Q: The target is a petrobactin-like siderophore synthesis protein, or one domain of it: MTEEKAITLLYDILEKHLNLPAIDAFHKEARLNEDLCMDSVMILQLILHLEVDYGIEVPDDELAPNDFYTVSSLAQFISSVTKQSSIGDML

The starting binder is a nanobody: QVQLVESGGGVVQPGRSLRLSCAASGFTSRLVVMGWYRQAPGKQRELVASILIILDLTNYADSVKGRFTISRDNSKNTMYLQMNSLKPEDTAVYYCAKLGERTPLVEIDYWGQGTQVTVSS

The predicted pose of the binder on its target:
Amino acid sequence: MTEEKAITLLYDILEKHLNLPAIDAFHKEARLNEDLCMDSVMILQLILHLEVDYGIEVPDDELAPNDFYTVSSLAQFISSVTKQSSIGDML
Amino acid sequence: QVQLVESGGGVVQPGRSLRLSCAASGFTSRLVVMGWYRQAPGKQRELVASILIILDLTNYADSVKGRFTISRDNSKNTMYLQMNSLKPEDTAVYYCAKLGERTPLVEIDYWGQGTQVTVSS
């Protein structure tokens, strides 16, 4: 998945599934906590939606605080995880 | 089974500090949101602070920002609430809680029995 597609996916989750009140502040440099006002429960719910609804598995040992800083950093993480999984499957 | 045991409550003067502890066990996932709730007499229970364990993402109620700090000790499976600059309005029963975890089979929040914090002269 490209980073641009990952950004679109994140917007859809935040708007449609989480009903994020601060959705109008969404842009790729927006900080998830400080700008979008996402709390710890919302971040957990986002991870669950990625796995359950979109089939994007995110193992506990691949989670790092810096990947959840901005929309862009999270989109890059999602892109990396989805591209690496596809490459691994082509062995 | 999830088990949460709070400690560290007491009676203190305004402006003083307390540190609450929560000994936690029985989790099935390391990706867990833990938190502290409080309930003052005649009021609804309110979330004070939360932390997403692996990511160390913290959140605070506006009334405690800058005064309270949530943290954890990975080696002891213990969560803490450092409460500085205590005010009479902070008087409540404080509860350690599990607010969520990754496993889709567990949706029930768990609370400890609570620890009383009283801030008065």

Where do they meet?

A: On a largely helical target surface. Ser40 lies beside a hydrophobic patch including Val41, Ile43, Leu44, Leu63 and Phe68, bordered by acidic Glu51 and Asp60. All the nanobody's CDR loops contribute, especially CDR2. Numbering is sequential along each chain and follows no antibody scheme. All structures and binding effects here are predictions, not experimental results.

Q: What does p.Leu57Trp do in CDR2?

A: Leu57 touches target Ile43 and makes a backbone hydrogen bond to Ser40. The variant ranks far higher than the start and becomes the baseline, the design to beat. Tryptophan keeps those contacts, reaches target Leu32, Asn33 and Phe68, and hydrogen-bonds to the Met38 backbone. Its broad ring probably covers surface that leucine leaves bare, outweighing binder Leu31's lost contact with target Leu63.

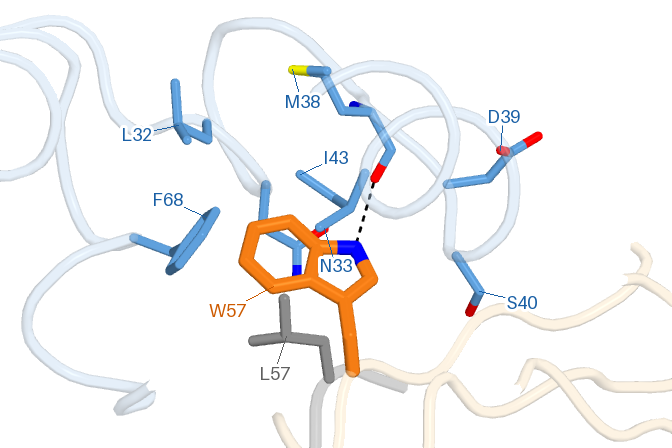
The p.Leu57Trp replacement, old side chain gray and new orange, with target residues including Leu32, Met38 and Phe68 in blue. Each close-up shows one of several predicted models, with close polar atoms joined by dashes; the text goes by what most predictions agree on, which may be fewer bonds.

Q: And p.Val33Ile/p.Leu55Ile?

A: Val33 in CDR1 rests against target Ser40, Val41 and Leu44, and Leu55 in CDR2 against target Leu63, Ala64, Pro65 and Phe68. The pair scores below the baseline. Both isoleucines keep the same partners, so the contacts do not explain the drop.

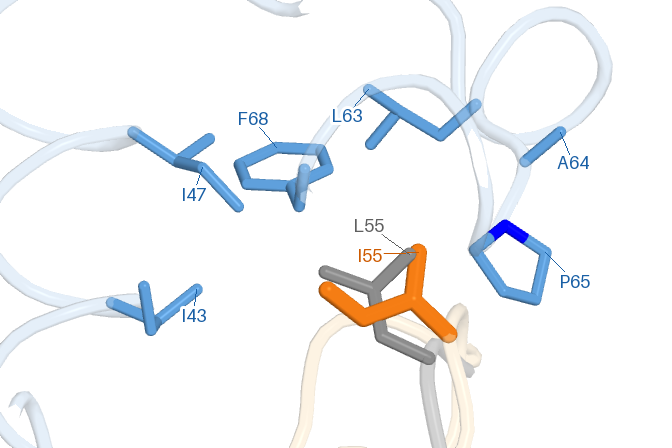
The p.Leu55Ile replacement beside target Leu63, Ala64, Pro65 and Phe68.

Q: How about p.Ile54Asn/p.Arg102Trp?

A: Ile54 in CDR2 touches target Asp60 and Leu63. Arg102 in CDR3 forms salt bridges with target Glu51 and Asp60 and hydrogen-bonds to the Val58 backbone. This variant ranks lower. Asn54 only grazes target Leu63 and Trp102 finds no steady partner, although binder Arg30 moves onto the acidic site. Either loss could be responsible.

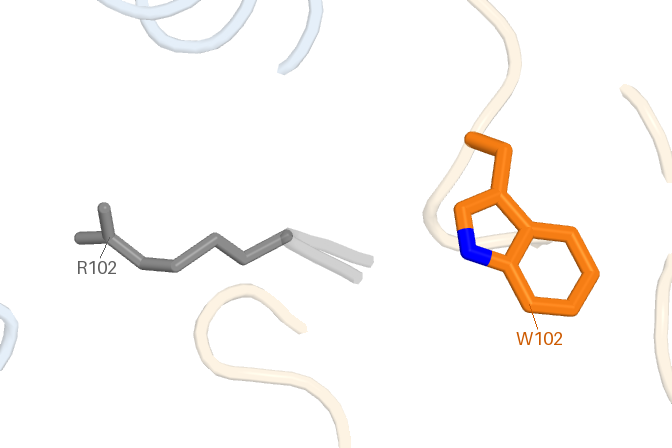
The p.Arg102Trp replacement, with the old binder overlaid on the new pose and no target residue near enough to draw.

Q: What happens with p.Trp57Phe?

A: Trp57 spans target Leu32, Asn33, Ser40, Ile43 and Phe68 and bonds to the Met38 backbone. Phenylalanine scores below it. The smaller ring misses Phe68 and has no NH to offer Met38, while binder Leu55 loses target Pro65. New contacts elsewhere apparently do not compensate.

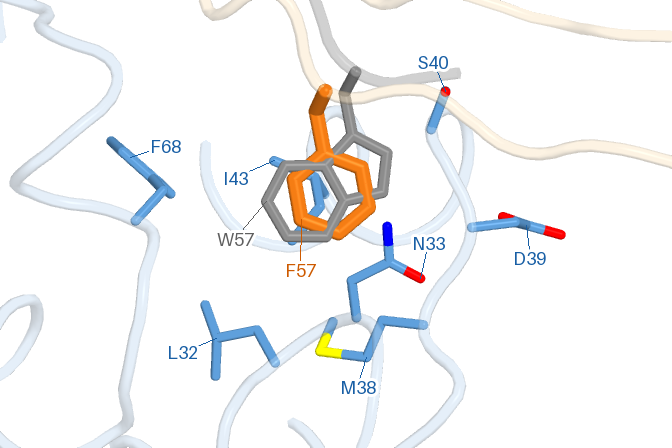
The p.Trp57Phe replacement among target Leu32, Met38, Ile43 and Phe68.

Q: And p.Leu55Ile alone?

A: Leu55 lies against target Leu63, Ala64, Pro65 and Phe68. The variant ranks lower, so this replacement is unfavorable by itself. Its partners are unchanged; isoleucine's branch near the backbone may fit less comfortably.

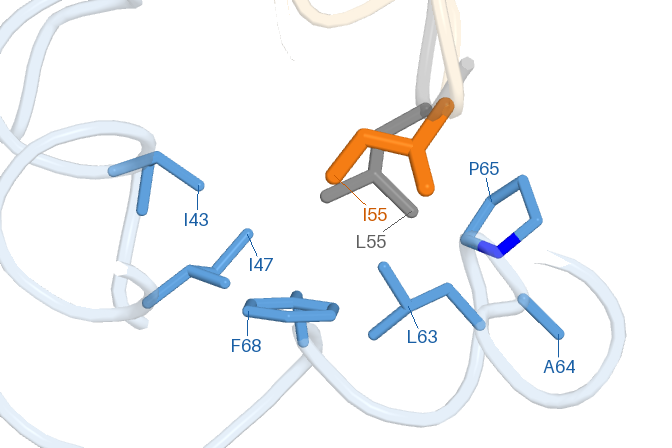
The lone p.Leu55Ile replacement near target Leu63, Pro65 and Phe68.

Q: What about p.Trp57Glu?

A: Trp57 covers the target surface around Leu32, Ile43 and Phe68. Glutamate scores far below the baseline, and the binder cannot be placed reliably. Putting a charge on this largely nonpolar patch is probably costly.

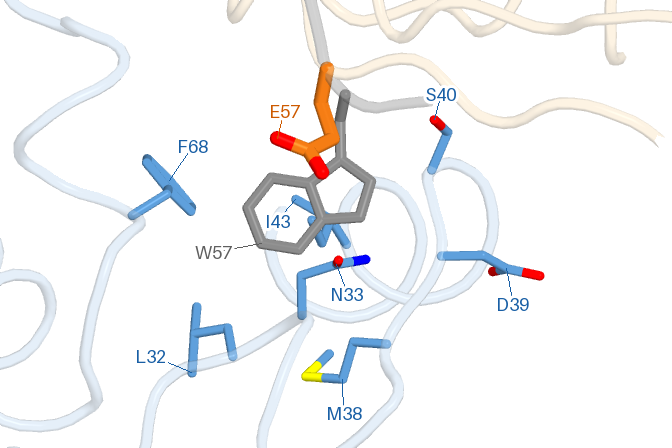
The p.Trp57Glu replacement with target Leu32, Ile43 and Phe68.

Q: How does p.Leu31Arg/p.Pro104Thr fare?

A: Leu31 in CDR1 touches target Leu44 and Ile47, while Pro104 in CDR3 has no lasting contact. The pair ranks higher and joins Trp57 in the baseline. Arg31 forms salt bridges with target Glu51 and Asp60 and bonds to the Val58 backbone, as binder Arg102 gives up Glu51. Thr104 makes a backbone hydrogen bond to target Gln45 and touches His49. Either replacement, or both, may supply the gain.

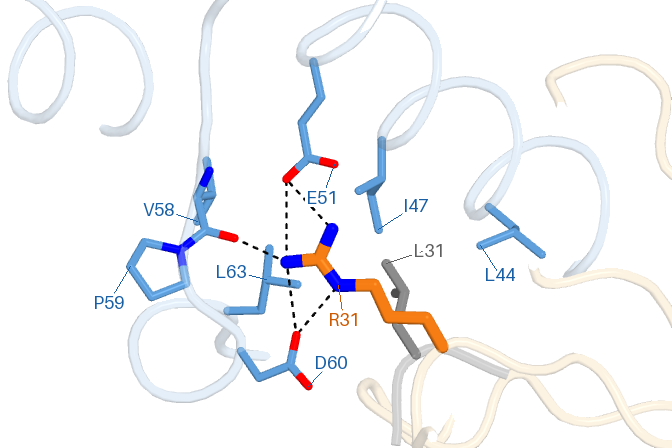
The p.Leu31Arg replacement near target Glu51, Val58 and Asp60.

Q: And p.Val33Phe/p.Asn59His?

A: Val33 meets target Ser40, Val41 and Leu44. Asn59 in CDR2 touches target Asp39 and hydrogen-bonds to Ser40's side chain and backbone. This variant ranks far lower. Phe33 loses Leu44, His59 keeps only Asp39, and binder Leu52 no longer rests against Ser40. The larger rings may disrupt a close fit, but their effects cannot be separated.

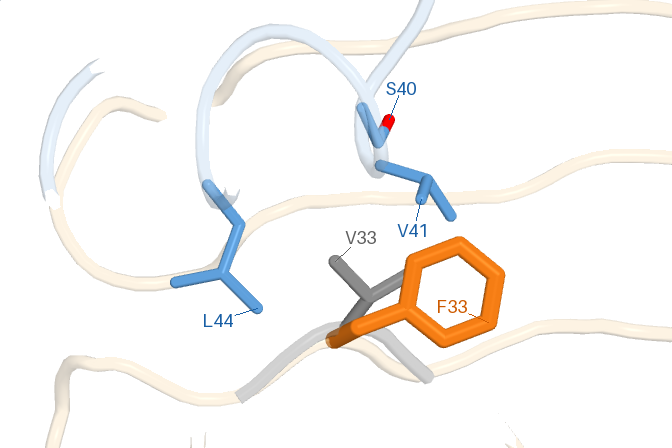
The p.Val33Phe replacement beside target Ser40, Val41 and Leu44.

Q: What does p.Arg31Tyr do?

A: Arg31 pairs with target Glu51 and Asp60 and bonds to the Val58 backbone. Tyrosine scores below the baseline. It touches target Leu44 and Ile47 and hydrogen-bonds to Asp60 and the Val58 backbone, but forms no salt bridges, suggesting that charge matters here.

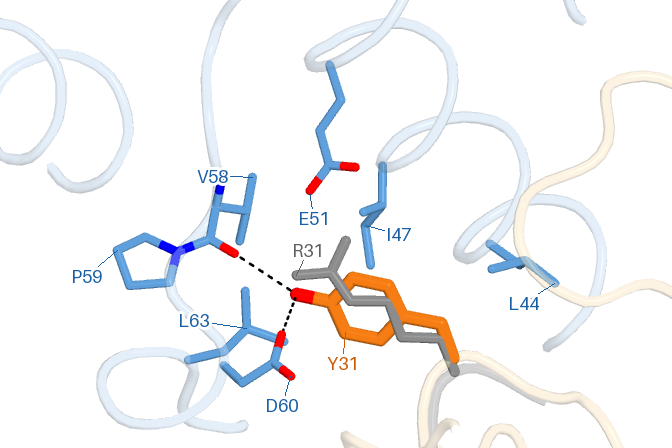
The p.Arg31Tyr replacement among target Leu44, Ile47, Glu51 and Asp60.

Q: What about p.Thr103Gly in CDR3?

A: Thr103 only brushes target Leu48. The variant ranks higher and becomes the baseline. Glycine is just as peripheral, but binder Glu101 now reaches target Leu44, and binder Thr104 reaches target Val52. Greater backbone freedom probably lets these neighbors settle closer.

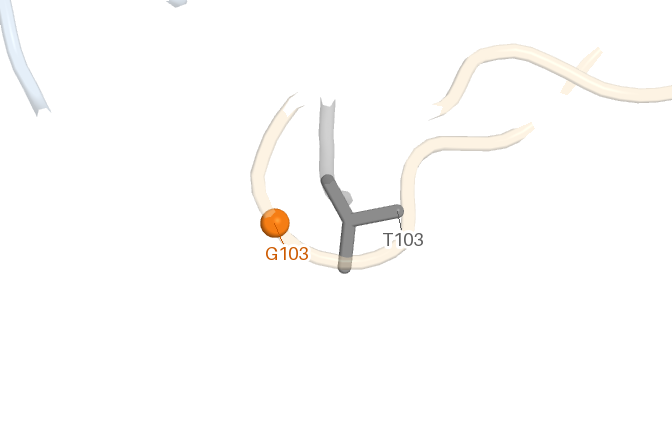
The p.Thr103Gly replacement, with no target residue near enough to draw.

Q: And nearby p.Glu101Trp?

A: Glu101 lies against target Leu44 and Leu48. The variant ranks about level, so glutamate stays. Tryptophan touches only Leu48, and its bulk seems to add nothing.

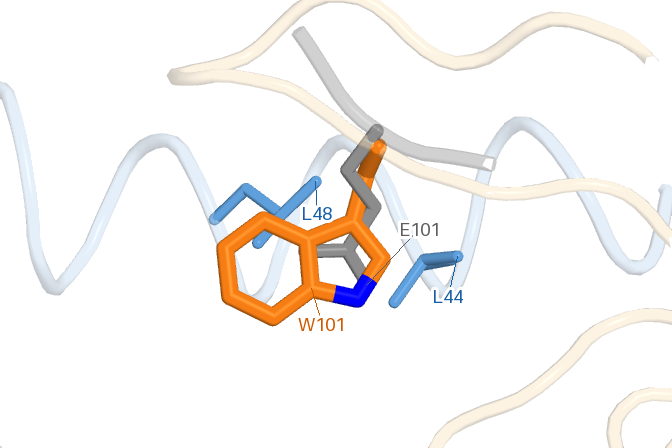
The p.Glu101Trp replacement beside target Leu44 and Leu48.

Q: How does p.Arg31His/p.Leu55Ile compare?

A: Arg31 engages target Glu51, Val58 and Asp60, and Leu55 covers target Leu63, Ala64, Pro65 and Phe68. The pair scores far below the baseline. His31 retains only Asp60, without a salt bridge, Ile55 loses Ala64 and Pro65, and binder Glu101 leaves target Leu44. Shorter, mostly neutral histidine probably compounds the cost of isoleucine.

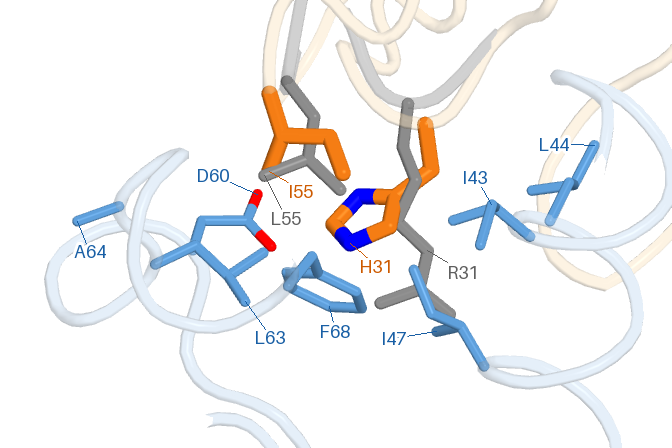
The p.Arg31His/p.Leu55Ile replacements with target Asp60, Leu63 and Phe68.

Q: What about p.Thr58Gln in CDR2?

A: Thr58 skims target Asn33 and Ser40. The ranking is essentially unchanged, and threonine stays. Gln58 has no stable contact, though binder Trp57 gains target Asp39. This side chain appears to contribute little.

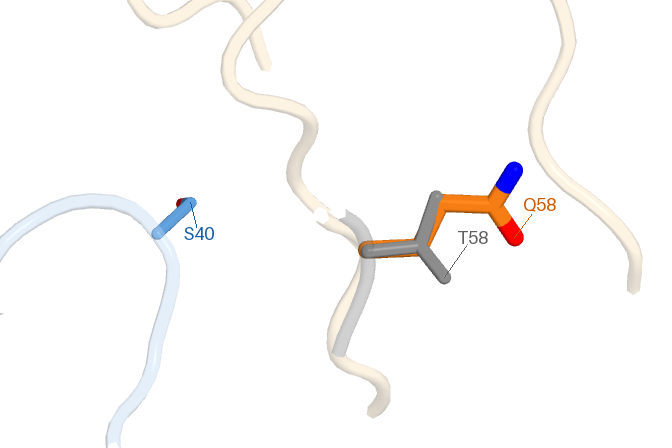
The p.Thr58Gln replacement near target Ser40.

Q: And p.Arg31Tyr with Gly103 in place?

A: Arg31 still bridges target Glu51 and Asp60 and bonds to the Val58 backbone. Here tyrosine ranks far lower. It touches target Ile47, Val58, Asp60 and Leu63 and bonds to the Pro59 backbone. Binder Arg102 takes over the salt bridges, but binder Ile54 loses target Asp60, and binder Leu55 loses target Ala64 and Pro65. That loosening of CDR2 may explain the larger penalty.

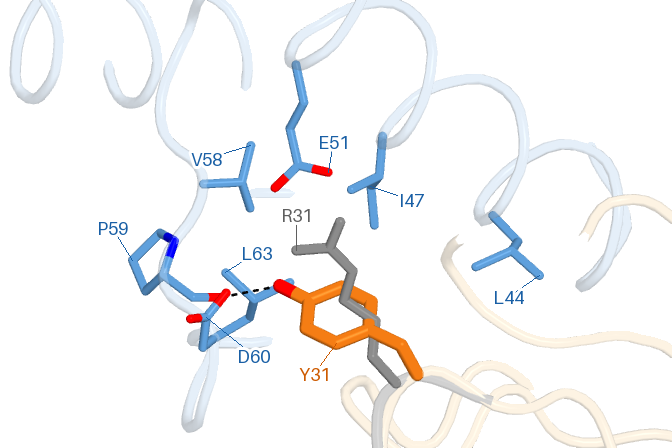
The p.Arg31Tyr replacement near target Ile47, Pro59, Asp60 and Leu63.

Q: What does p.Leu105Asn do in CDR3?

A: Leu105 makes only glancing contact with target Gln45. The variant scores about even with the baseline and is not kept. Asparagine is similarly marginal, while binder Trp57 gains target Asp39.

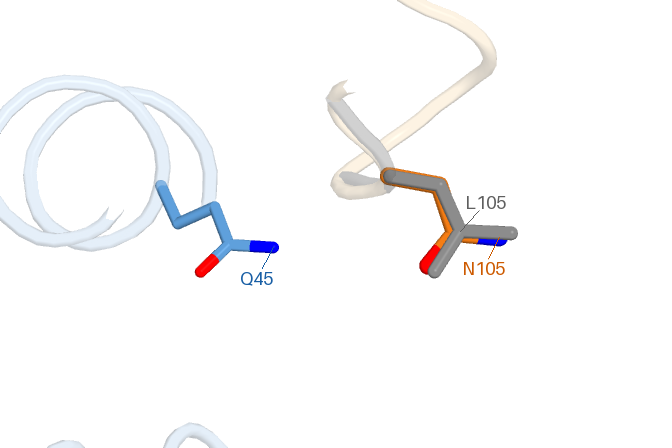
The p.Leu105Asn replacement near target Gln45.

Q: And p.Leu105Phe?

A: Again the leucine just grazes target Gln45, and again the ranking holds level, so leucine stays. Phenylalanine finds no steady partner, suggesting a tolerant position at the interface's edge.

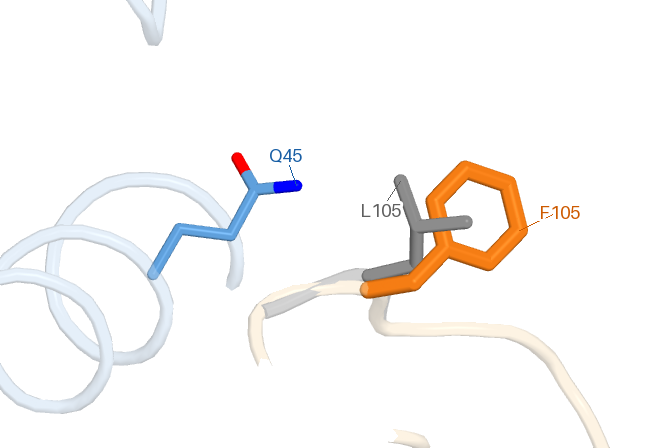
The p.Leu105Phe replacement with target Gln45.

Q: Which design ranks highest overall?

A: The one carrying p.Leu31Arg/p.Leu57Trp/p.Thr103Gly/p.Pro104Thr, which scores far above the start and has a confidently predicted interface: QVQLVESGGGVVQPGRSLRLSCAASGFTSRRVVMGWYRQAPGKQRELVASILIILDWTNYADSVKGRFTISRDNSKNTMYLQMNSLKPEDTAVYYCAKLGERGTLVEIDYWGQGTQVTVSS

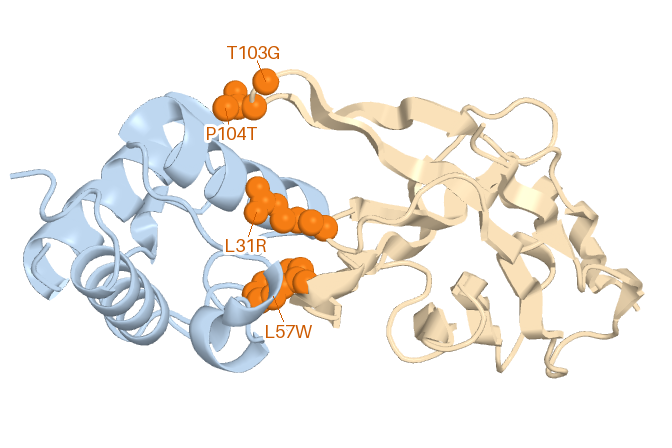
The final complex, target pale blue and binder pale orange, with side chains that differ from the start as orange spheres.

Q: What does this target want from a binder?

A: The predictions favor tryptophan at binder position 57, covering target Leu32, Ile43 and Phe68 while bonding to the Met38 backbone, and leucine at 55 against the target's Leu63 to Phe68 stretch. At 31 they favor arginine, whose length and charge suit target Glu51 and Asp60.

Around target Ser40, they support keeping binder Val33 and Asn59, tested alongside other replacements only; binder Ser50 and Leu52 also make contact there but are not varied. In CDR3 they favor Gly103, with Thr104 lying against the target helix, while 101 and 105, like 58 in CDR2, tolerate the replacements tried.

They disfavor glutamate or phenylalanine at 57, isoleucine at 55, tyrosine at 31, and the binder combinations Phe33 with His59, Asn54 with Trp102, and His31 with Ile55.